Reading a minibinder interface, mutation by mutation

The target is an Fe2OG dioxygenase domain-containing protein, possibly just one domain of it: MKQLIDVFNYHEDFMSIQEANELFEYLMGIKTLTSMLEIDTETGDSFTFNFGKMIFVDKELKEQNRFPKENWGKSLEWSKHIIPLKKRIEQHTNCEFKTCVCIFYPDGNSGVDYHADKIAFGDTSIIPAISLGEERPFKLRENKSRKEIGLFLKHGSLLIMGARCQDDFEHSLPEDASFKQPRISLTFRKVDE

The starting binder has 63 residues: MDDLLKGKNFEEKLELLKEALVLSRGNPELREEVAKQIVKAHFGGQGKEEKIVSVIRKVKAAQ

In silico complex, binder last:
């Protein structure tokens, strides 16, 4: 129990209900986020995934075109709707985050199997994650023991995946068709220069 | 394990998986395995490299 608290920290009431509702409604209005991600191939073959994606980025990262639309969805500079949350998370963690990856899950048929957020484009020793919309179970599994821990990710909550989390654990948002409403996750991430 | 992924960044690994997705078109079970690896990549993580290599090899062997 103490070891899991050192690995992750859950704040179920991080955002007020009003703040969470306002941000959720803003994000639901972004068509490229709420449209399913597609991979098109040169041969005309295509594949449509069951989630939507976009990314908020610092201005200079957007100017560098670091995040191609086909892989990340729409890249936006930080908007007035997300800046207060970004600042609060940076104050809370004493860290700077240059990106926020947004994932739209249309319903419970959308989820992700066990994985770890390894170093993909930056230091992953701390990843703050905000949950918006429908409340869903979340699983964390320790690699060595295979022991599972469950959380119920509430609307407006913050889960901080901390030191060693991506090295020693995997996490999952299980598919469950009983969940009928959309969920959006916001993961604040560092970027290597 | 094979050097198939050695030195490749996220975008290069994703391109290999996209190629495998095309090549697996006639095999629904294998295509689903490829798609799962692509999904994991999109959540900011890398799938286990041995799993990615295994899936790509299965796809190429089926040709």

The site spans target strands, loops and a short helical stretch, mixing aromatic, aliphatic and charged side chains. All structures and outcomes here come from computation, and none has been measured. Mutations always belong to the binder, and each design is built on and compared with the current lead. That is initially the starting binder, which has no reliable modelled position on the target, so its contacts are unknown.

What happens when E11N removes a negative charge from the binder's first helix?

Result: The ranking hardly moves, and the binder still cannot be placed.

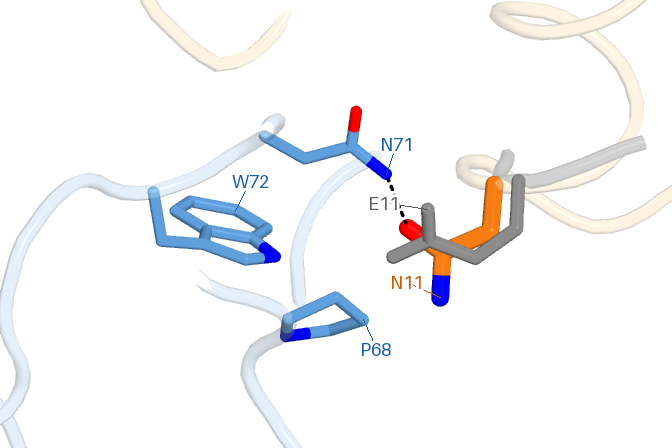
E11N near target Pro68, Asn71 and Trp72, with the old side chain gray, the new one orange and target residues blue. Each close-up shows one of several predicted models, with close polar atoms joined by dashes; a bond that most other predictions lack is treated as absent in the text.

How does V22F, an aromatic ring for a small branched side chain in the same helix, fare?

Result: Computed binding stays about level, with the placement still uncertain.

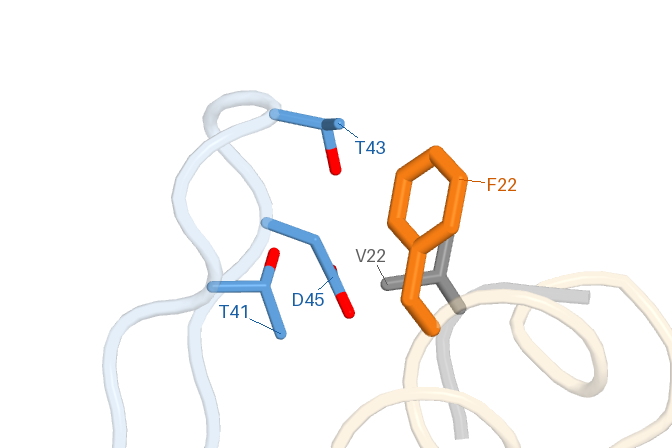
V22F near target Thr41, Thr43 and Asp45.

What about L21S, which makes the neighboring position small and polar?

Result: The design ranks worse. Without a dependable pose, no contact explains why.

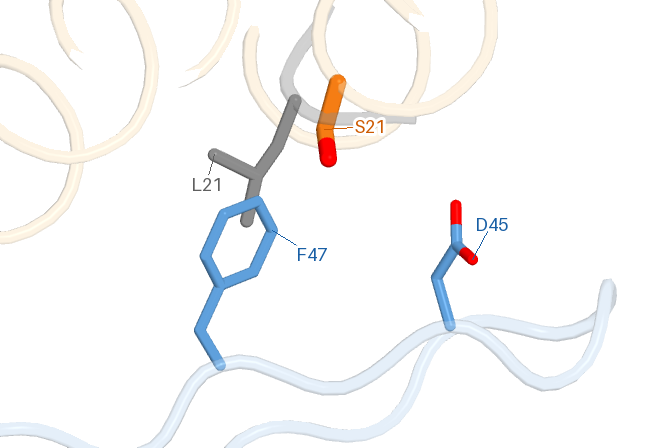
L21S near target Asp45 and Phe47.

What follows from I38E and F43L in the second helix, with G45R in the next loop?

Result: This is a predicted loss. The binder remains unplaced, and the mutations cannot be judged separately.

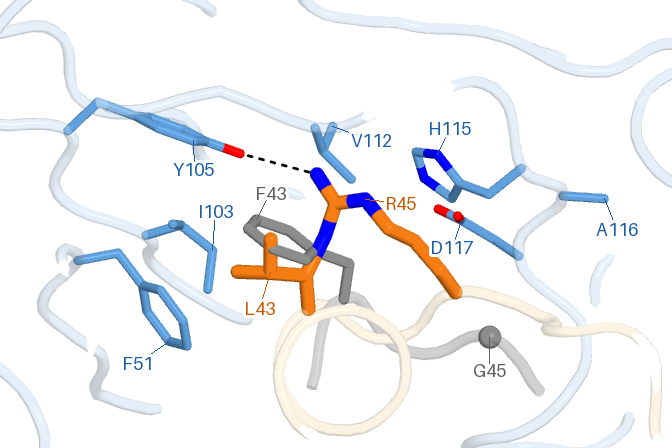
F43L and G45R near target Phe51, Ile103, Val112 and His115.

How does the binder respond to smaller side chains from F43V and the loop mutation Q46S?

Result: It ranks better, settles into a credible pose and becomes the current lead. Val43 rests against target Val112 and makes a backbone hydrogen bond to Arg189, while Ser46 grazes target Ala116, Lys118 and Ile119. Reduced bulk may let the helix end sit down, though neither mutation is tested alone.

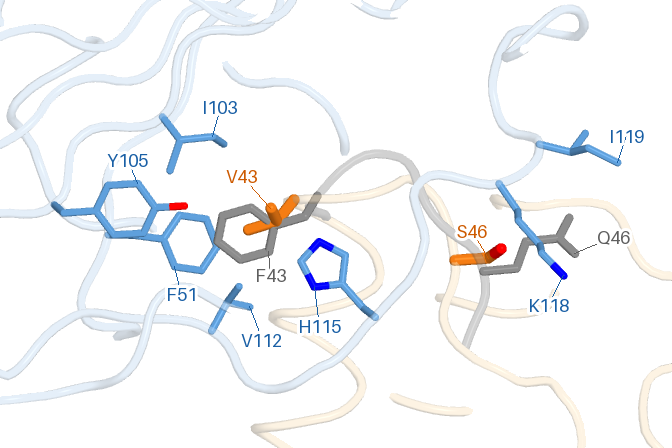
F43V and Q46S near target Val112, His115, Lys118 and Ile119.

Binder Arg31 forms a salt bridge with target Asp45, and both it and Ala35 touch target Phe47. Binder Gly44 bonds backbone to backbone with target Lys118. What do R31I, A35L and G44N do?

Result: Computed binding goes down, and the pose becomes unreliable. The missing charge or the added bulk could be responsible.

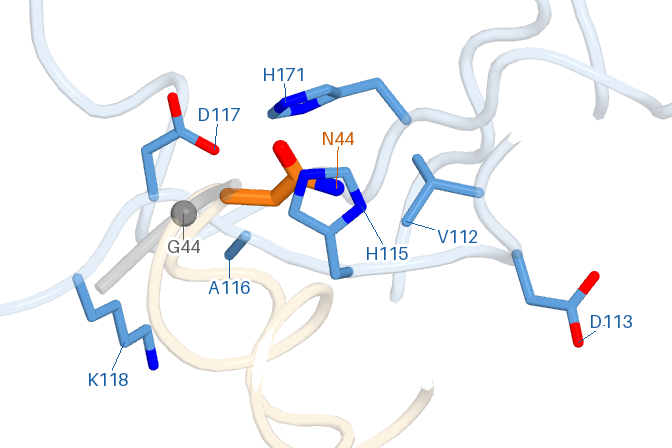
G44N, with the variant laid onto the earlier design's pose, near target His115, Asp117 and Lys118.

Binder Glu11 brushes target Pro68 and Asn71, and Arg25 leans on target Asp45. Binder His42 lies against target Leu37 and Phe51, hydrogen bonding to Lys53 and Asn71. How do E11I, R25A and H42R fare?

Result: The design ranks far worse and loses its defined placement. Arginine may be a poor fit beside the target's positive Lys53, but the other mutations could contribute.

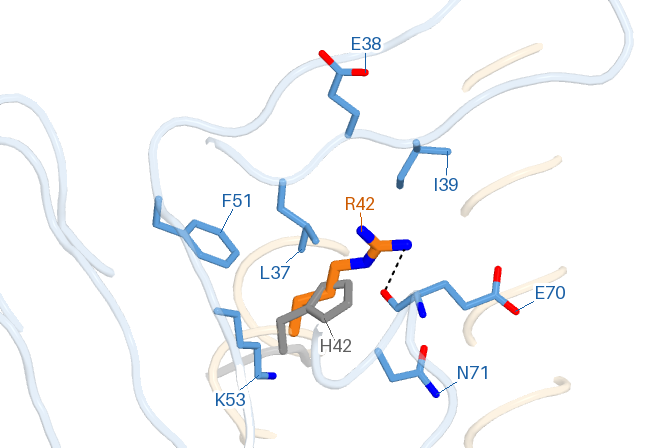
H42R near target Leu37, Phe51, Lys53 and Asn71.

Binder Leu21 touches target Phe47. What does L21K change?

Result: It underperforms in silico, with no trustworthy pose. Since serine also did worse, this position probably needs a hydrophobic side chain.

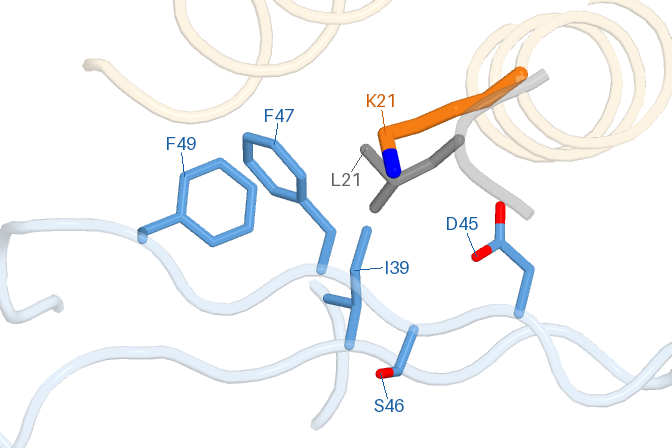
L21K near target Ile39, Phe47 and Phe49.

With binder Arg25 against target Asp45 and Gly44 bonded to target Lys118, what comes of R25K plus G44N?

Result: The binder is predicted to bind more weakly and again cannot be placed. Both designs carrying G44N have lost ground, hinting that this loop has little room for asparagine.

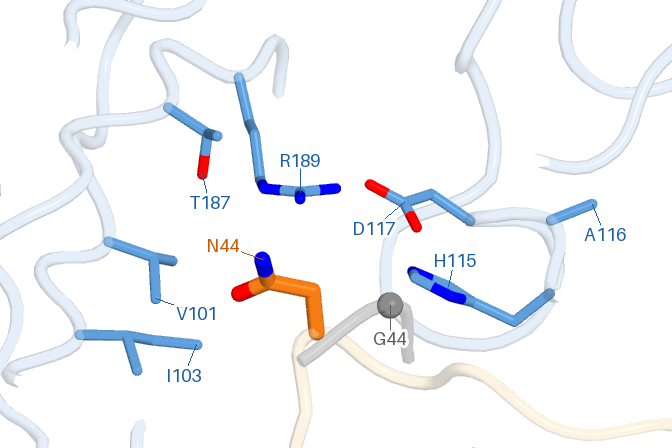
G44N near target His115, Asp117 and Arg189.

Binder Val22 contacts target Thr41. What if V22G removes its side chain?

Result: Computed binding goes up, and this becomes the current lead. The Gly22 backbone hydrogen bonds to target Thr43. Binder Leu21 gains target Thr41 and Phe49, and Arg25 bonds to the Thr43 backbone. Glycine usually destabilizes helices, but here it seems to allow a closer approach.

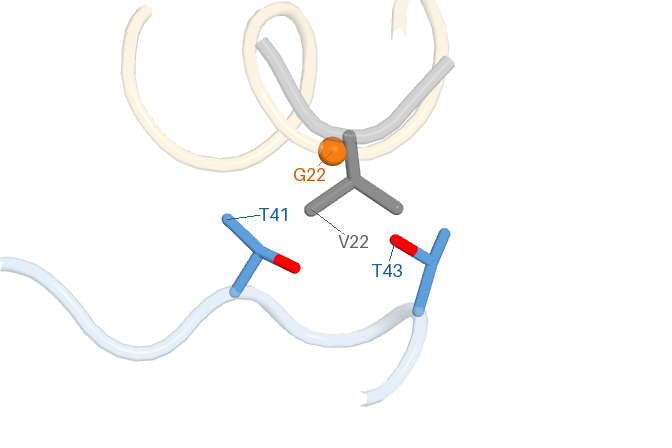
V22G near target Thr41 and Thr43.

Binder Ala35 now meets target Phe47 and Phe49. What is the effect of the bulkier A35V?

Result: The ranking is essentially unchanged, so the lead stays. Valine touches the same rings. Binder Val43 gains target Ile103, perhaps offset by contacts lost at Leu21, Gly22 and Arg31.

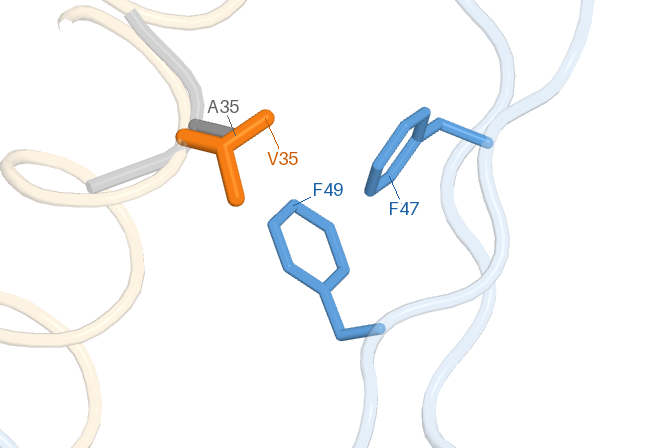
A35V near target Phe47 and Phe49.

Binder Arg25 has a salt bridge to target Asp45 and a hydrogen bond to the Thr43 backbone. How does the uncharged R25L compare?

Result: It ranks about the same and is not kept. Leucine still lies against Asp45, suggesting that those polar bonds add little net benefit.

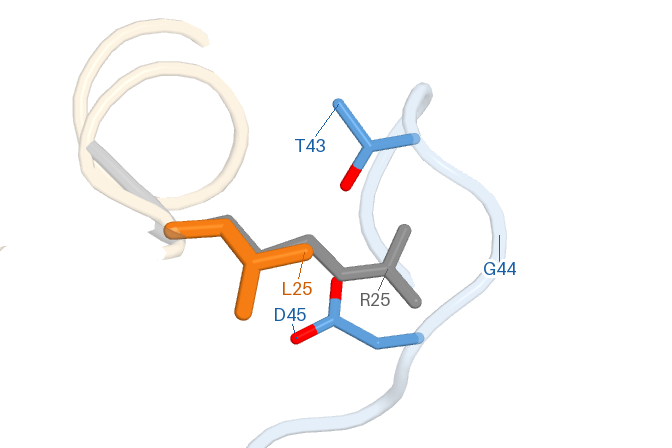
R25L near target Thr43 and Asp45.

Binder Gly22 and Arg25 both bond to target Thr43, and Arg25 also pairs with Asp45. What do G22L and R25D bring?

Result: The predicted loss is large, and the pose dissolves. Leucine may block the close approach, and aspartate may repel target Asp45.

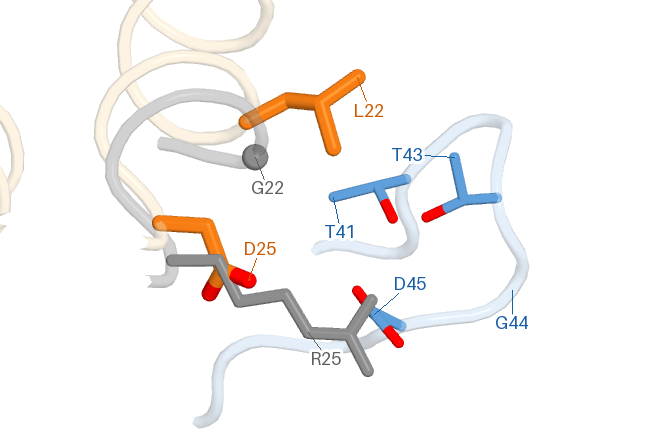
G22L and R25D near target Thr41, Thr43 and Asp45.

Binder His42 touches target Leu37 and Phe51 and hydrogen bonds to Lys53 and Asn71. What happens with H42L?

Result: The design is predicted to bind far more tightly and takes over as the current lead. Leucine gives up the side-chain hydrogen bonds but keeps the backbone bond to Lys53 and adds target Ile39 and Phe49. Binder Val43 gains target Ile103, and Gly44 bonds to Arg189. This largely greasy patch probably suits hydrocarbon better than a polar ring.

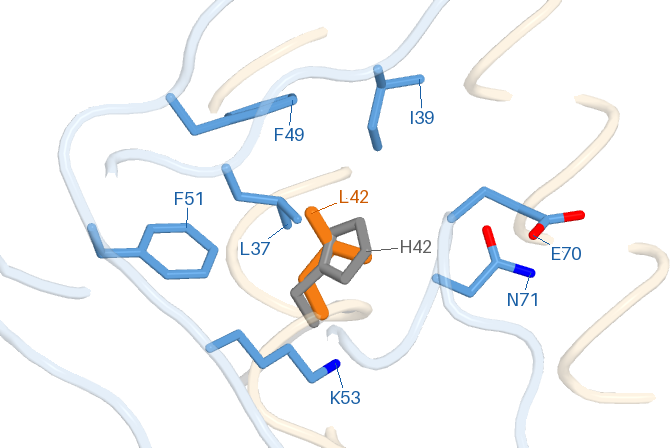
H42L near target Leu37, Ile39, Phe49 and Phe51.

Binder Phe10 touches target Trp72 and Ile119, Glu11 pairs with target Arg66, and Val39 meets target Phe49, Phe51 and Val112. How do F10M, E11D and V39T fare?

Result: They outperform the current lead in silico and are all carried forward. Met10 contacts target Ile119 and Ala120, Asp11 keeps the salt bridge and bonds to Trp72, and Thr39 retains Phe51 and Val112. Binder Leu14, Glu15 and Lys18 gain contacts with target Trp72, Asn71 and Glu70, respectively. The first helix may sit better, though no single mutation can take the credit.

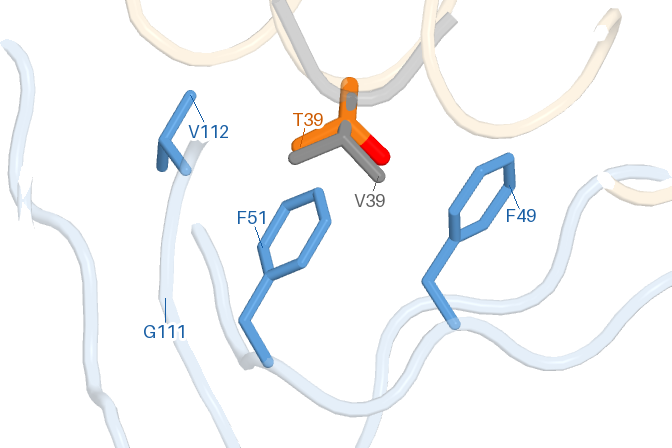
V39T near target Phe49, Phe51 and Val112.

Binder Arg31 engages target Asp45, Ser46 and Phe47. Binder Lys40 reaches target Asp113, Tyr114 and His115, and Gly44 bonds to Arg189. What follows from R31Q, K40I and G44A?

Result: The design ranks worse. Gln31 keeps only Phe47 and Ile40 only His115, while Ala44 keeps its bond and adds target Asp117. Binder Gly22 and Arg25 also lose their bonds to target Thr43. The lost polar contacts plausibly outweigh the additions.

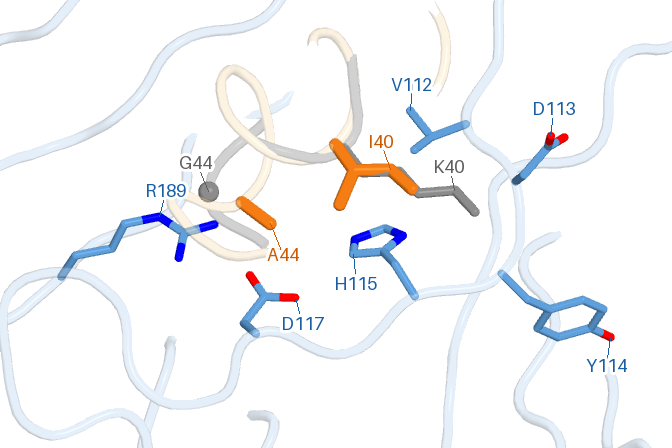
K40I and G44A near target Asp113, His115, Asp117 and Arg189.

Binder Arg25 still touches target Asp45 and bonds to the Thr43 backbone. What does R25K do alone?

Result: Computed binding holds steady, and arginine stays. Lysine keeps the Asp45 contact without the hydrogen bond. This points to G44N as the culprit in their earlier pairing, although the lead has since changed.

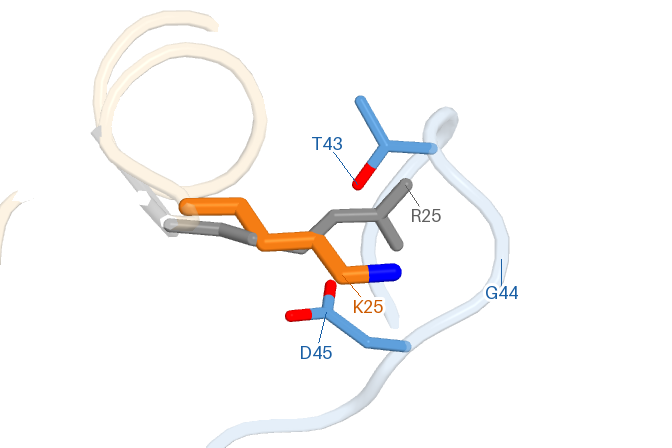
R25K near target Thr43 and Asp45.

Binder Lys18 lies on target Ile39 and hydrogen bonds to Glu70 and Asn71. How does K18F compare?

Result: There is no clear gain or loss, so it is not adopted. The ring touches Ile39 and Asn71, perhaps compensating for the missing bonds, while binder Leu42 loses target Leu37.

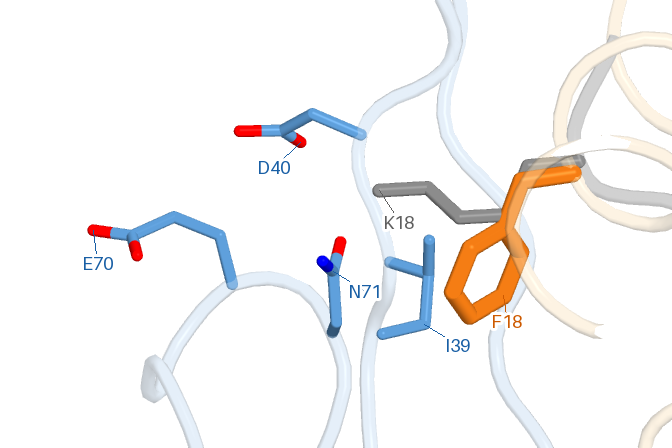
K18F near target Ile39, Glu70 and Asn71.

The best design carries F10M, E11D, V22G, V39T, H42L, F43V and Q46S. It ranks far better than the start and has a confidently predicted interface: MDDLLKGKNMDEKLELLKEALGLSRGNPELREEVAKQITKALVGGSGKEEKIVSVIRKVKAAQ

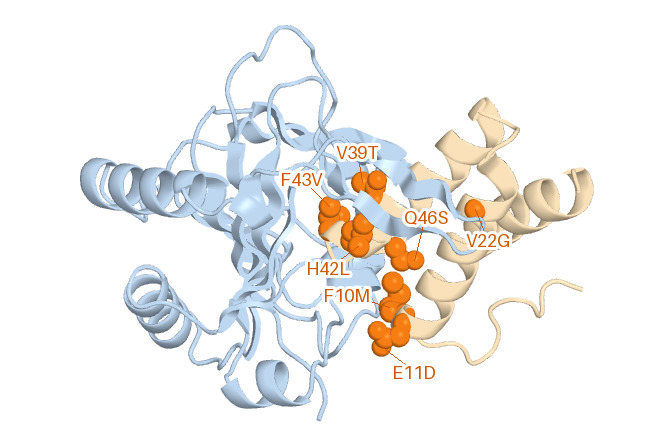
The final complex, with the target pale blue, the binder pale orange and side chains that differ from the start as orange spheres.

The predictions favor a hydrophobic core: binder Leu42 against target Leu37, Phe51 and Trp72, a compact Val43 against Ile103, Val112 and His115, and Leu21 against Thr41 and Phe47. They favor glycine at binder position 22, beside target Thr43, and probably at 44, beside Arg189. Around this core, the best design places binder Asp11 by target Arg66, Arg31 by Asp45 and Lys40 by Asp113, though these are supported only by combined mutations. Binder positions 18, 25 and 35 tolerate some variation. The predictions argue against serine or lysine at 21 and, less certainly, against arginine at 42, asparagine at 44, and leucine at 22 together with aspartate at 25.